User: The target is a formyl transferase N-terminal domain-containing protein from Rhizobium sp. Root149, and the binder is a nanobody.

Target sequence: MPDHIREQARYCIGYHPSLLPLHPGKIAVAEAIAAGDRVTGGTVYHLTDAMDGGPIAFQDWCFIGKGETPADLWRRALGPMGLELLLKTVDHLAAYGFIPAEEQERV

Starting nanobody: QVQLVESGGGLVQAGGSLRLSCAASGFISRNVFMWWYRQAPGKEREWVAAINVIIGTKWYADSVKGRFTISRDNAKNTVYLQMNSLKPEDTAVYYCNVLPIYRGRRKQDYWGQGTQVTVSA

Modelled complex:
């Protein structure tokens, strides 16, 4: 039991509420809204020394509602999306023994 | 600087097929997402299909699942929409839209001219 927990801990993954590599950083939801983006999304990615810059495991998208606040967008879409994507990540690891990793394009 | 050119539209009878193309130019780096939208006369523009061009994930509106297939050719920087089993309800101008990987603020002017699809009974 403990050894399986330690082996799974070798993956360090996070969820960021943007379509990485777009809008990295702590105000990603507000940034997408302020930029006038029609869409945003969420990214499960591998944590590295680069802030929000590690390889992408899974990503999904959603529309931004006209006039929608960051809090409403989180509650309606980005929070639930994060849960779904993290569950997908765990399921993939259980089924295939690894988490997908696609390098982000630098900008 | 981003330019999108849709093509492949036309007149087809119900049950027929068309393949739309969206060629994108002016990018220094790859797009993250590409979408197809459509707009019928007197209706709001609606989403049809999407693809994440980096990881290959695809999404479809319920109205087109099983009939339409989105695909890409990254070497040509082109996205396709294969439309099978077309219905009169699919009649619309079809637009592609992109979300590029650069930081510039390009508002909603990343739309092309669109390509007309007309499905007759």

Where do they meet?

Expert: The modelled site includes the target's strand residues V39, Q59, D60, W61 and F63, and loops bearing L19 to P24, R38 and E102 to R106. Numbering is sequential along each chain, not by an antibody scheme. All structures and effects on binding here are computed predictions, not measurements.

User: Is the first step, W to P at position 59 of the binder, favourable for binding?

Expert: No, it is predicted to be very unfavourable. In CDR2, W59 hydrogen-bonds to target D60 and lies against target D60 and W61. Proline lacks both the broad ring and the donor, which may be why no reliable pose emerges.

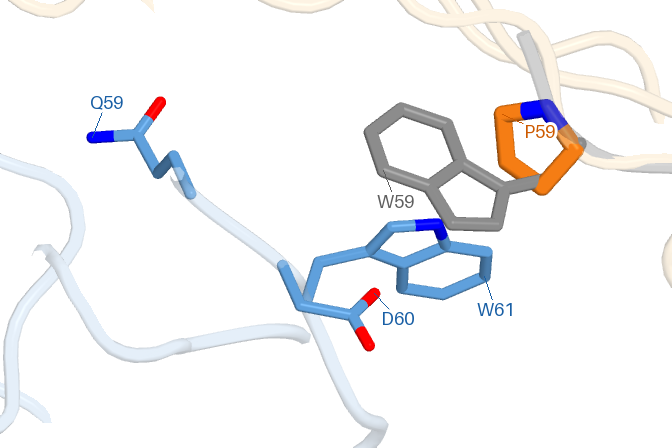
W to P at position 59 by target Q59, D60 and W61, overlaid on the earlier pose, with the old side chain gray, the new orange and the target blue. The close-ups each come from a single predicted structure, whose polar contacts are dashed; the description keeps to bonds found in a majority of the models.

User: Verdict on N to F at position 52?

Expert: Detrimental, as modelled. This CDR2 residue trades its hydrogen bond to target Q59 for packing against target L19, L22 and Q59. The pose shifts: binder I54 reaches target P21, but binder S29, A50 and L99 lose contacts. The new packing apparently fails to repay those losses.

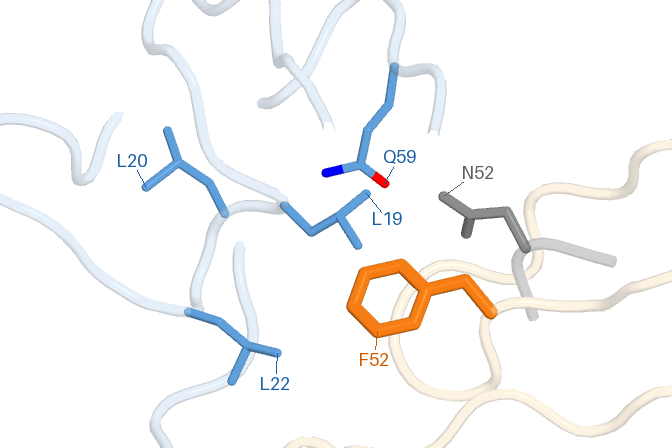
N to F at position 52, with target L19, L22 and Q59.

User: What does F to P at position 33 do to the strength of the complex?

Expert: Nothing notable is predicted. This CDR1 position keeps target L19 but loses target Q59 and W61. Gains elsewhere may compensate, including a hydrogen bond from binder N31 to the backbone of target E105. The starting design remains the baseline.

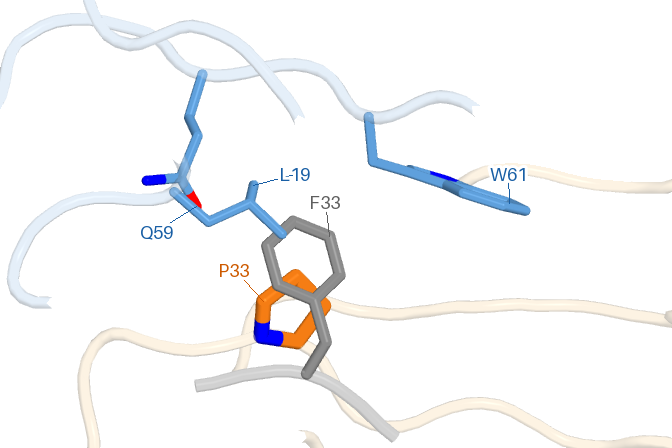
F to P at position 33, with target L19, Q59 and W61.

User: Would L to V at position 99 count as affinity-maturing?

Expert: No, it sharply erodes predicted affinity. L99 in CDR3 rests against target L22, and the variant cannot be placed reliably. Valine is also hydrophobic, but may be too short.

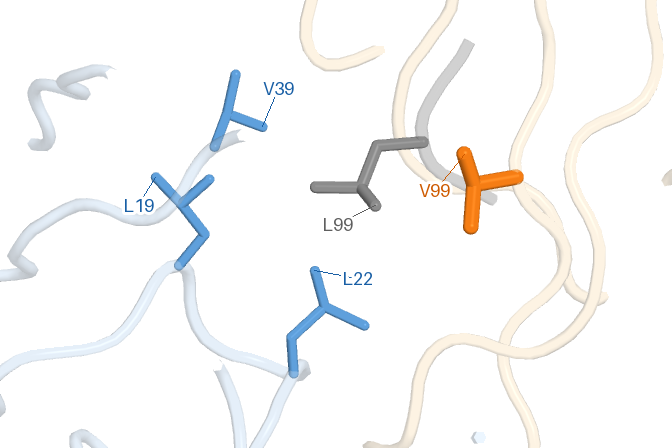
L to V at position 99, with target L19, L22 and V39.

User: Would you expect V to N at position 32, with W to V at position 59, to destabilise the complex?

Expert: Yes, severe destabilisation is predicted, with no dependable pose. V32 in CDR1 only grazes target P21, so losing the tryptophan is the likelier cause, though this step cannot separate them.

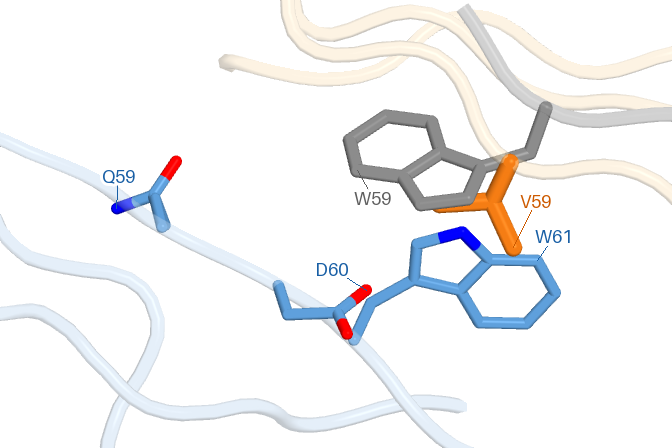
W to V at position 59, with target Q59, D60 and W61.

User: Is W to G at position 59, with L to I at position 99, favourable?

Expert: No, the prediction is strongly unfavourable, and the placement uncertain. Glycine removes the side chain covering target D60 and W61, while isoleucine changes the shape offered to target L22. Either could contribute.

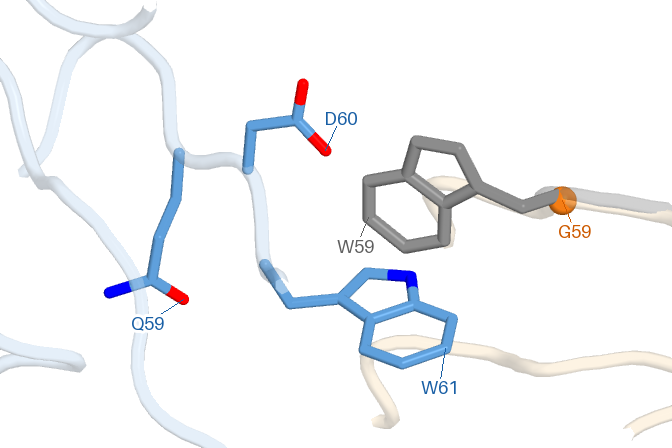
W to G at position 59, overlaid on the earlier pose by target Q59, D60 and W61.

User: Verdict on I to Y at position 55 plus W to L at position 59?

Expert: Highly detrimental in the prediction, which finds no convincing pose. Tyrosine adds bulk where CDR2's I55 meets target E102, and leucine cannot hydrogen-bond to target D60. Their shares of the damage are unclear.

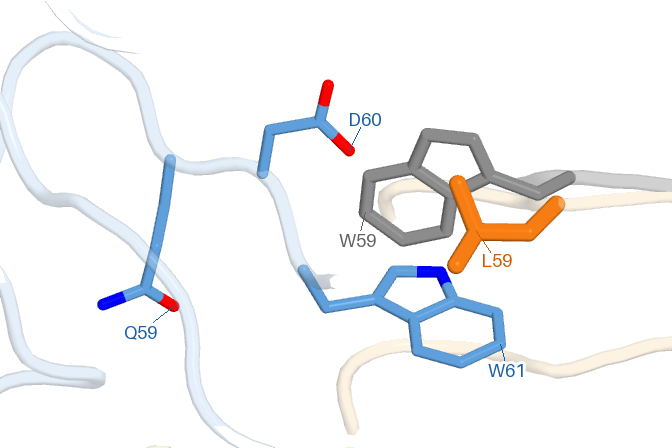
W to L at position 59, overlaid on the earlier pose by target Q59, D60 and W61.

User: What does N to Q at position 52 do to the complex's strength?

Expert: It is predicted to strengthen it greatly, and this becomes the baseline. Glutamine keeps the hydrogen bond to target Q59 with one more methylene of reach, perhaps letting other loops settle. The backbone of binder R30 now hydrogen-bonds to target E105, and binder I101 and R103 gain target L19 and P24 respectively, although binder I55 leaves target E102.

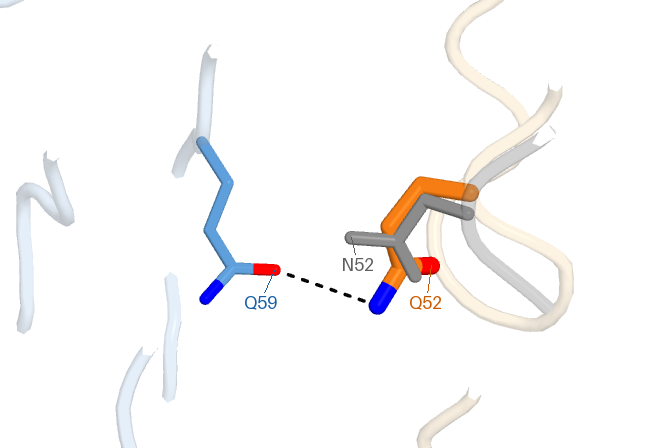
N to Q at position 52, with target Q59.

User: Would A to D at position 50 mature affinity?

Expert: No, computed affinity falls steeply, and no trustworthy pose remains. A50 in CDR2 sits against target W61, where a larger, charged group is probably costly to bury.

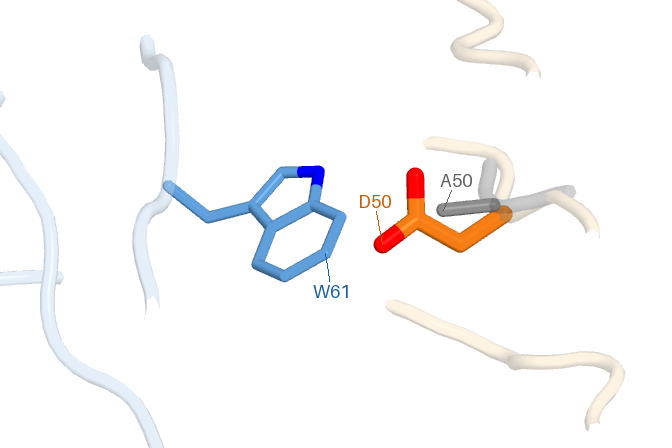
A to D at position 50, overlaid on the earlier pose by target W61.

User: Would W to Y at position 35, with R to K at position 105, destabilise the complex?

Expert: Yes, it is expected to be far less stable, with its pose unresolved. In the baseline, CDR1's W35 spans target V39 and W61, and CDR3's R105 leans on target H23. Both mutations preserve chemical class, suggesting that shape matters for at least one.

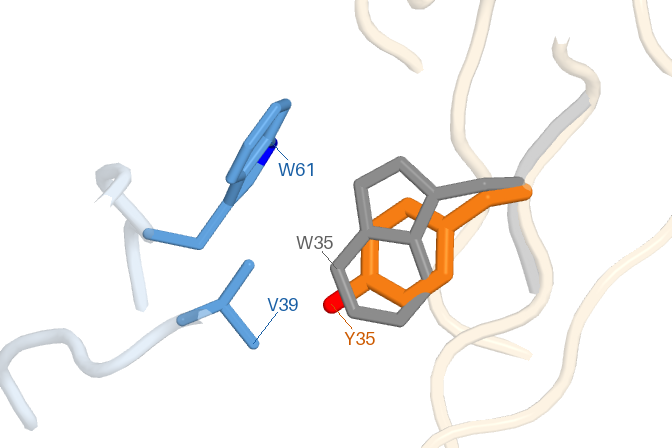
W to Y at position 35, overlaid on the earlier pose by target V39 and W61.

User: Is D to N at position 109 favourable for binding?

Expert: No, it is modelled as unfavourable. D109 in CDR3 forms a salt bridge with target R38, whereas asparagine holds no lasting contact. The pose moves, and binder I101 and R103 lose packing. With size nearly unchanged, charge seems to be what matters.

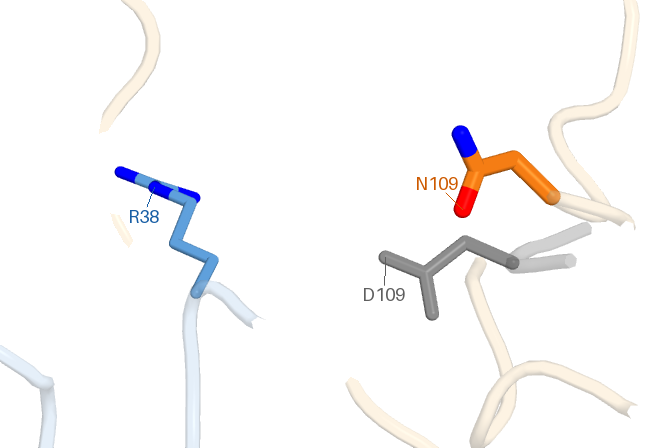
D to N at position 109, with target R38.

User: Verdict on R to G at position 30 with W to L at position 59?

Expert: Very detrimental by prediction, leaving no credible pose. Glycine removes CDR1's salt bridge to target E102, while leucine gives up the ring against target D60 and W61.

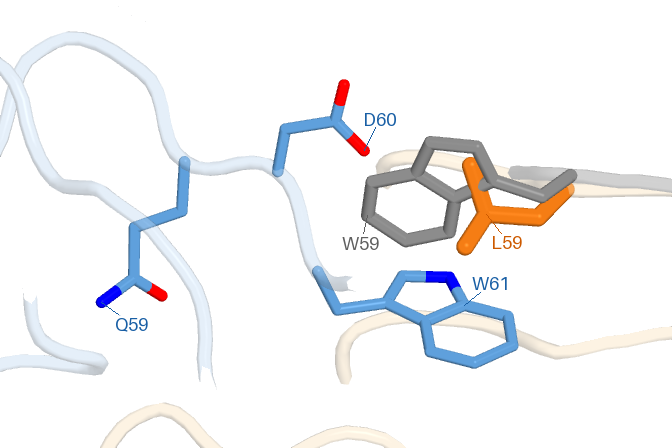
W to L at position 59, overlaid on the earlier pose by target Q59, D60 and W61.

User: What does W to L at position 59 do to binding strength alone?

Expert: It greatly weakens predicted binding, again without a reliable pose. This mutation is damaging enough by itself, suggesting that target D60 and W61 need more than a merely hydrophobic partner.

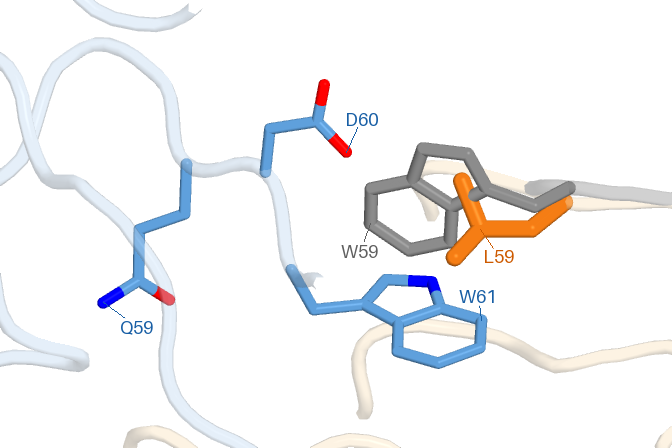
W to L at position 59, overlaid on the earlier pose by target Q59, D60 and W61.

User: Would W to N at position 35 plus A to I at position 50 be affinity-maturing?

Expert: No, expected affinity drops heavily, and the binder's placement is doubtful. Both positions touch target W61 in the baseline. Asparagine may leave a gap there and isoleucine may crowd it, but neither is isolated.

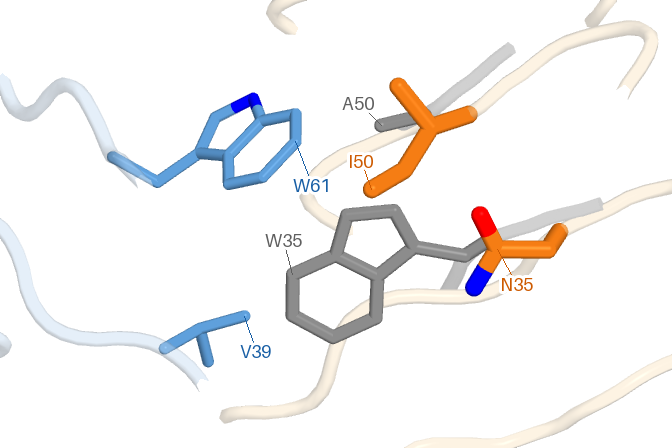
A to I at position 50 and W to N at position 35, with target V39 and W61.

User: Would S to N at position 29, with R to Q at position 106, destabilise the complex?

Expert: No, it is predicted to be stabilised, and both mutations join the baseline. In CDR1, S29 only rests against target E105, whereas N29 hydrogen-bonds to its backbone and meets target P21. CDR3's position 106 gives up a faint touch on target L22. Binder I55, L99 and Y102 gain packing while I101 loses it. The new hydrogen bond is a plausible cause, but neither mutation can take sole credit.

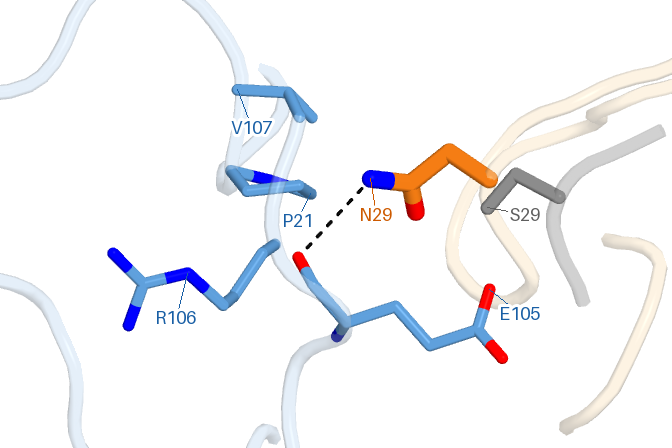
S to N at position 29, with target P21 and E105.

User: Is W to F at position 59, with N to V at position 97, favourable?

Expert: No, it is computed to be very unfavourable, with no settled pose. Phenylalanine is aromatic but smaller, and cannot donate the hydrogen bond to target D60. N97 in CDR3 only brushes target R38, though replacing it could also matter.

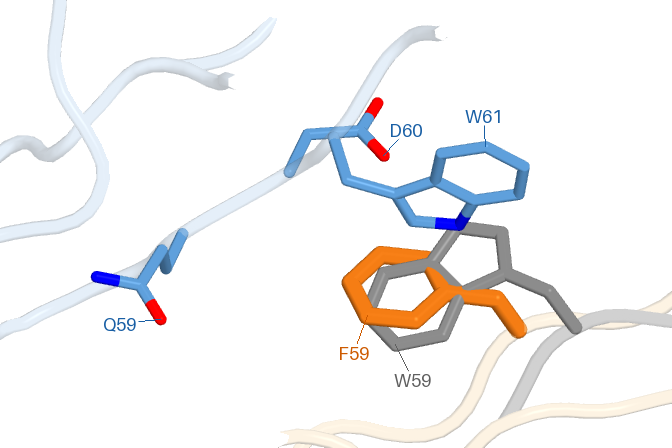
W to F at position 59, with target Q59, D60 and W61.

User: Verdict on A to R at position 50 with N to S at position 97?

Expert: Strongly detrimental as modelled, with no clear placement. A long, charged arginine probably fits poorly against target W61, although serine's effect near target R38 cannot be separated out.

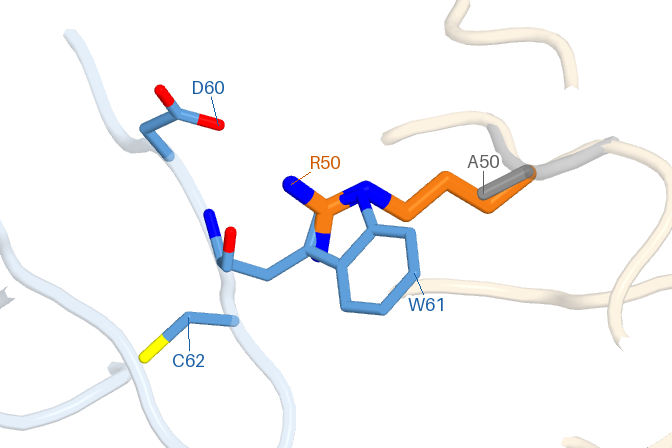
A to R at position 50, overlaid on the earlier pose by target D60, W61 and C62.

User: What do Q to R at position 52 and Y to R at position 102 do to the complex's strength?

Expert: They strengthen it in the prediction, and both are kept. Binder R52 retains the hydrogen bond to target Q59. In CDR3, Y102 contacts target L22, H23 and A35 and hydrogen-bonds to target D37, whereas R102 merely skims the surface. The pose shifts, bringing binder I101 onto target P21 and L22 and binder R103 onto target P21, while binder N31, F33 and L99 shed some packing. These trades do not clearly explain the gain.

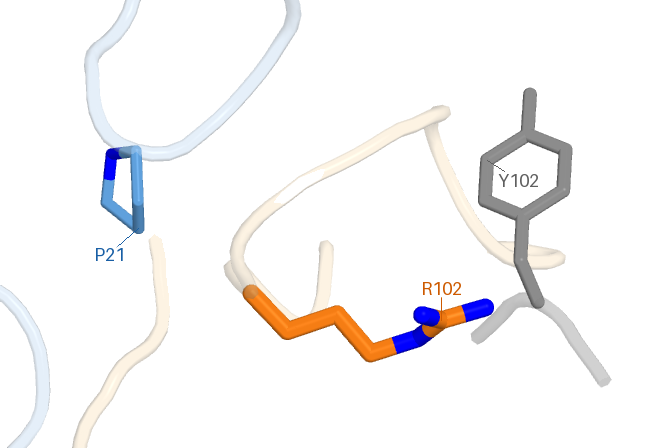
Y to R at position 102 by target P21, with the old binder overlaid on the new pose.

User: Which design is best overall?

Expert: This baseline, predicted to bind far better than the start: QVQLVESGGGLVQAGGSLRLSCAASGFINRNVFMWWYRQAPGKEREWVAAIRVIIGTKWYADSVKGRFTISRDNAKNTVYLQMNSLKPEDTAVYYCNVLPIRRGRQKQDYWGQGTQVTVSA

It carries S to N at position 29, N to R at position 52, Y to R at position 102 and R to Q at position 106.

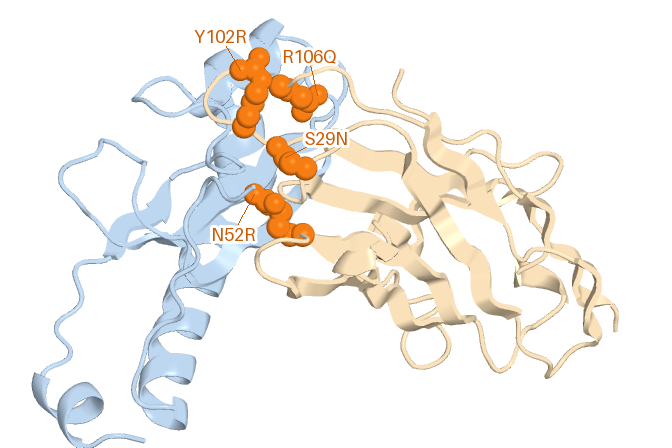
The final complex, with the target pale blue, the binder pale orange and side chains that differ from the start as orange spheres.

User: What does this target want from a binder?

Expert: The predictions favour an aromatic face, formed by binder F33, W35, Y37, W47 and W59, around target W61 and F63. Position 59 appears to need tryptophan's broad ring and its hydrogen bond to target D60, whereas position 33 tolerates proline. Keep binder A50 small and uncharged, and retain W35, though its evidence comes only from paired mutations.

Around that core, they favour a long hydrogen-bonding side chain at binder position 52 for target Q59, an acid at 109 for target R38, and leucine over valine at 99. In the best design, CDR3 also covers target P21 to P24, and binder R105 forms a salt bridge with target E31. Avoid shrinking binder W59, putting charge against target W61, neutralising binder D109, or trading the hydrogen bond to target Q59 for a nonpolar ring.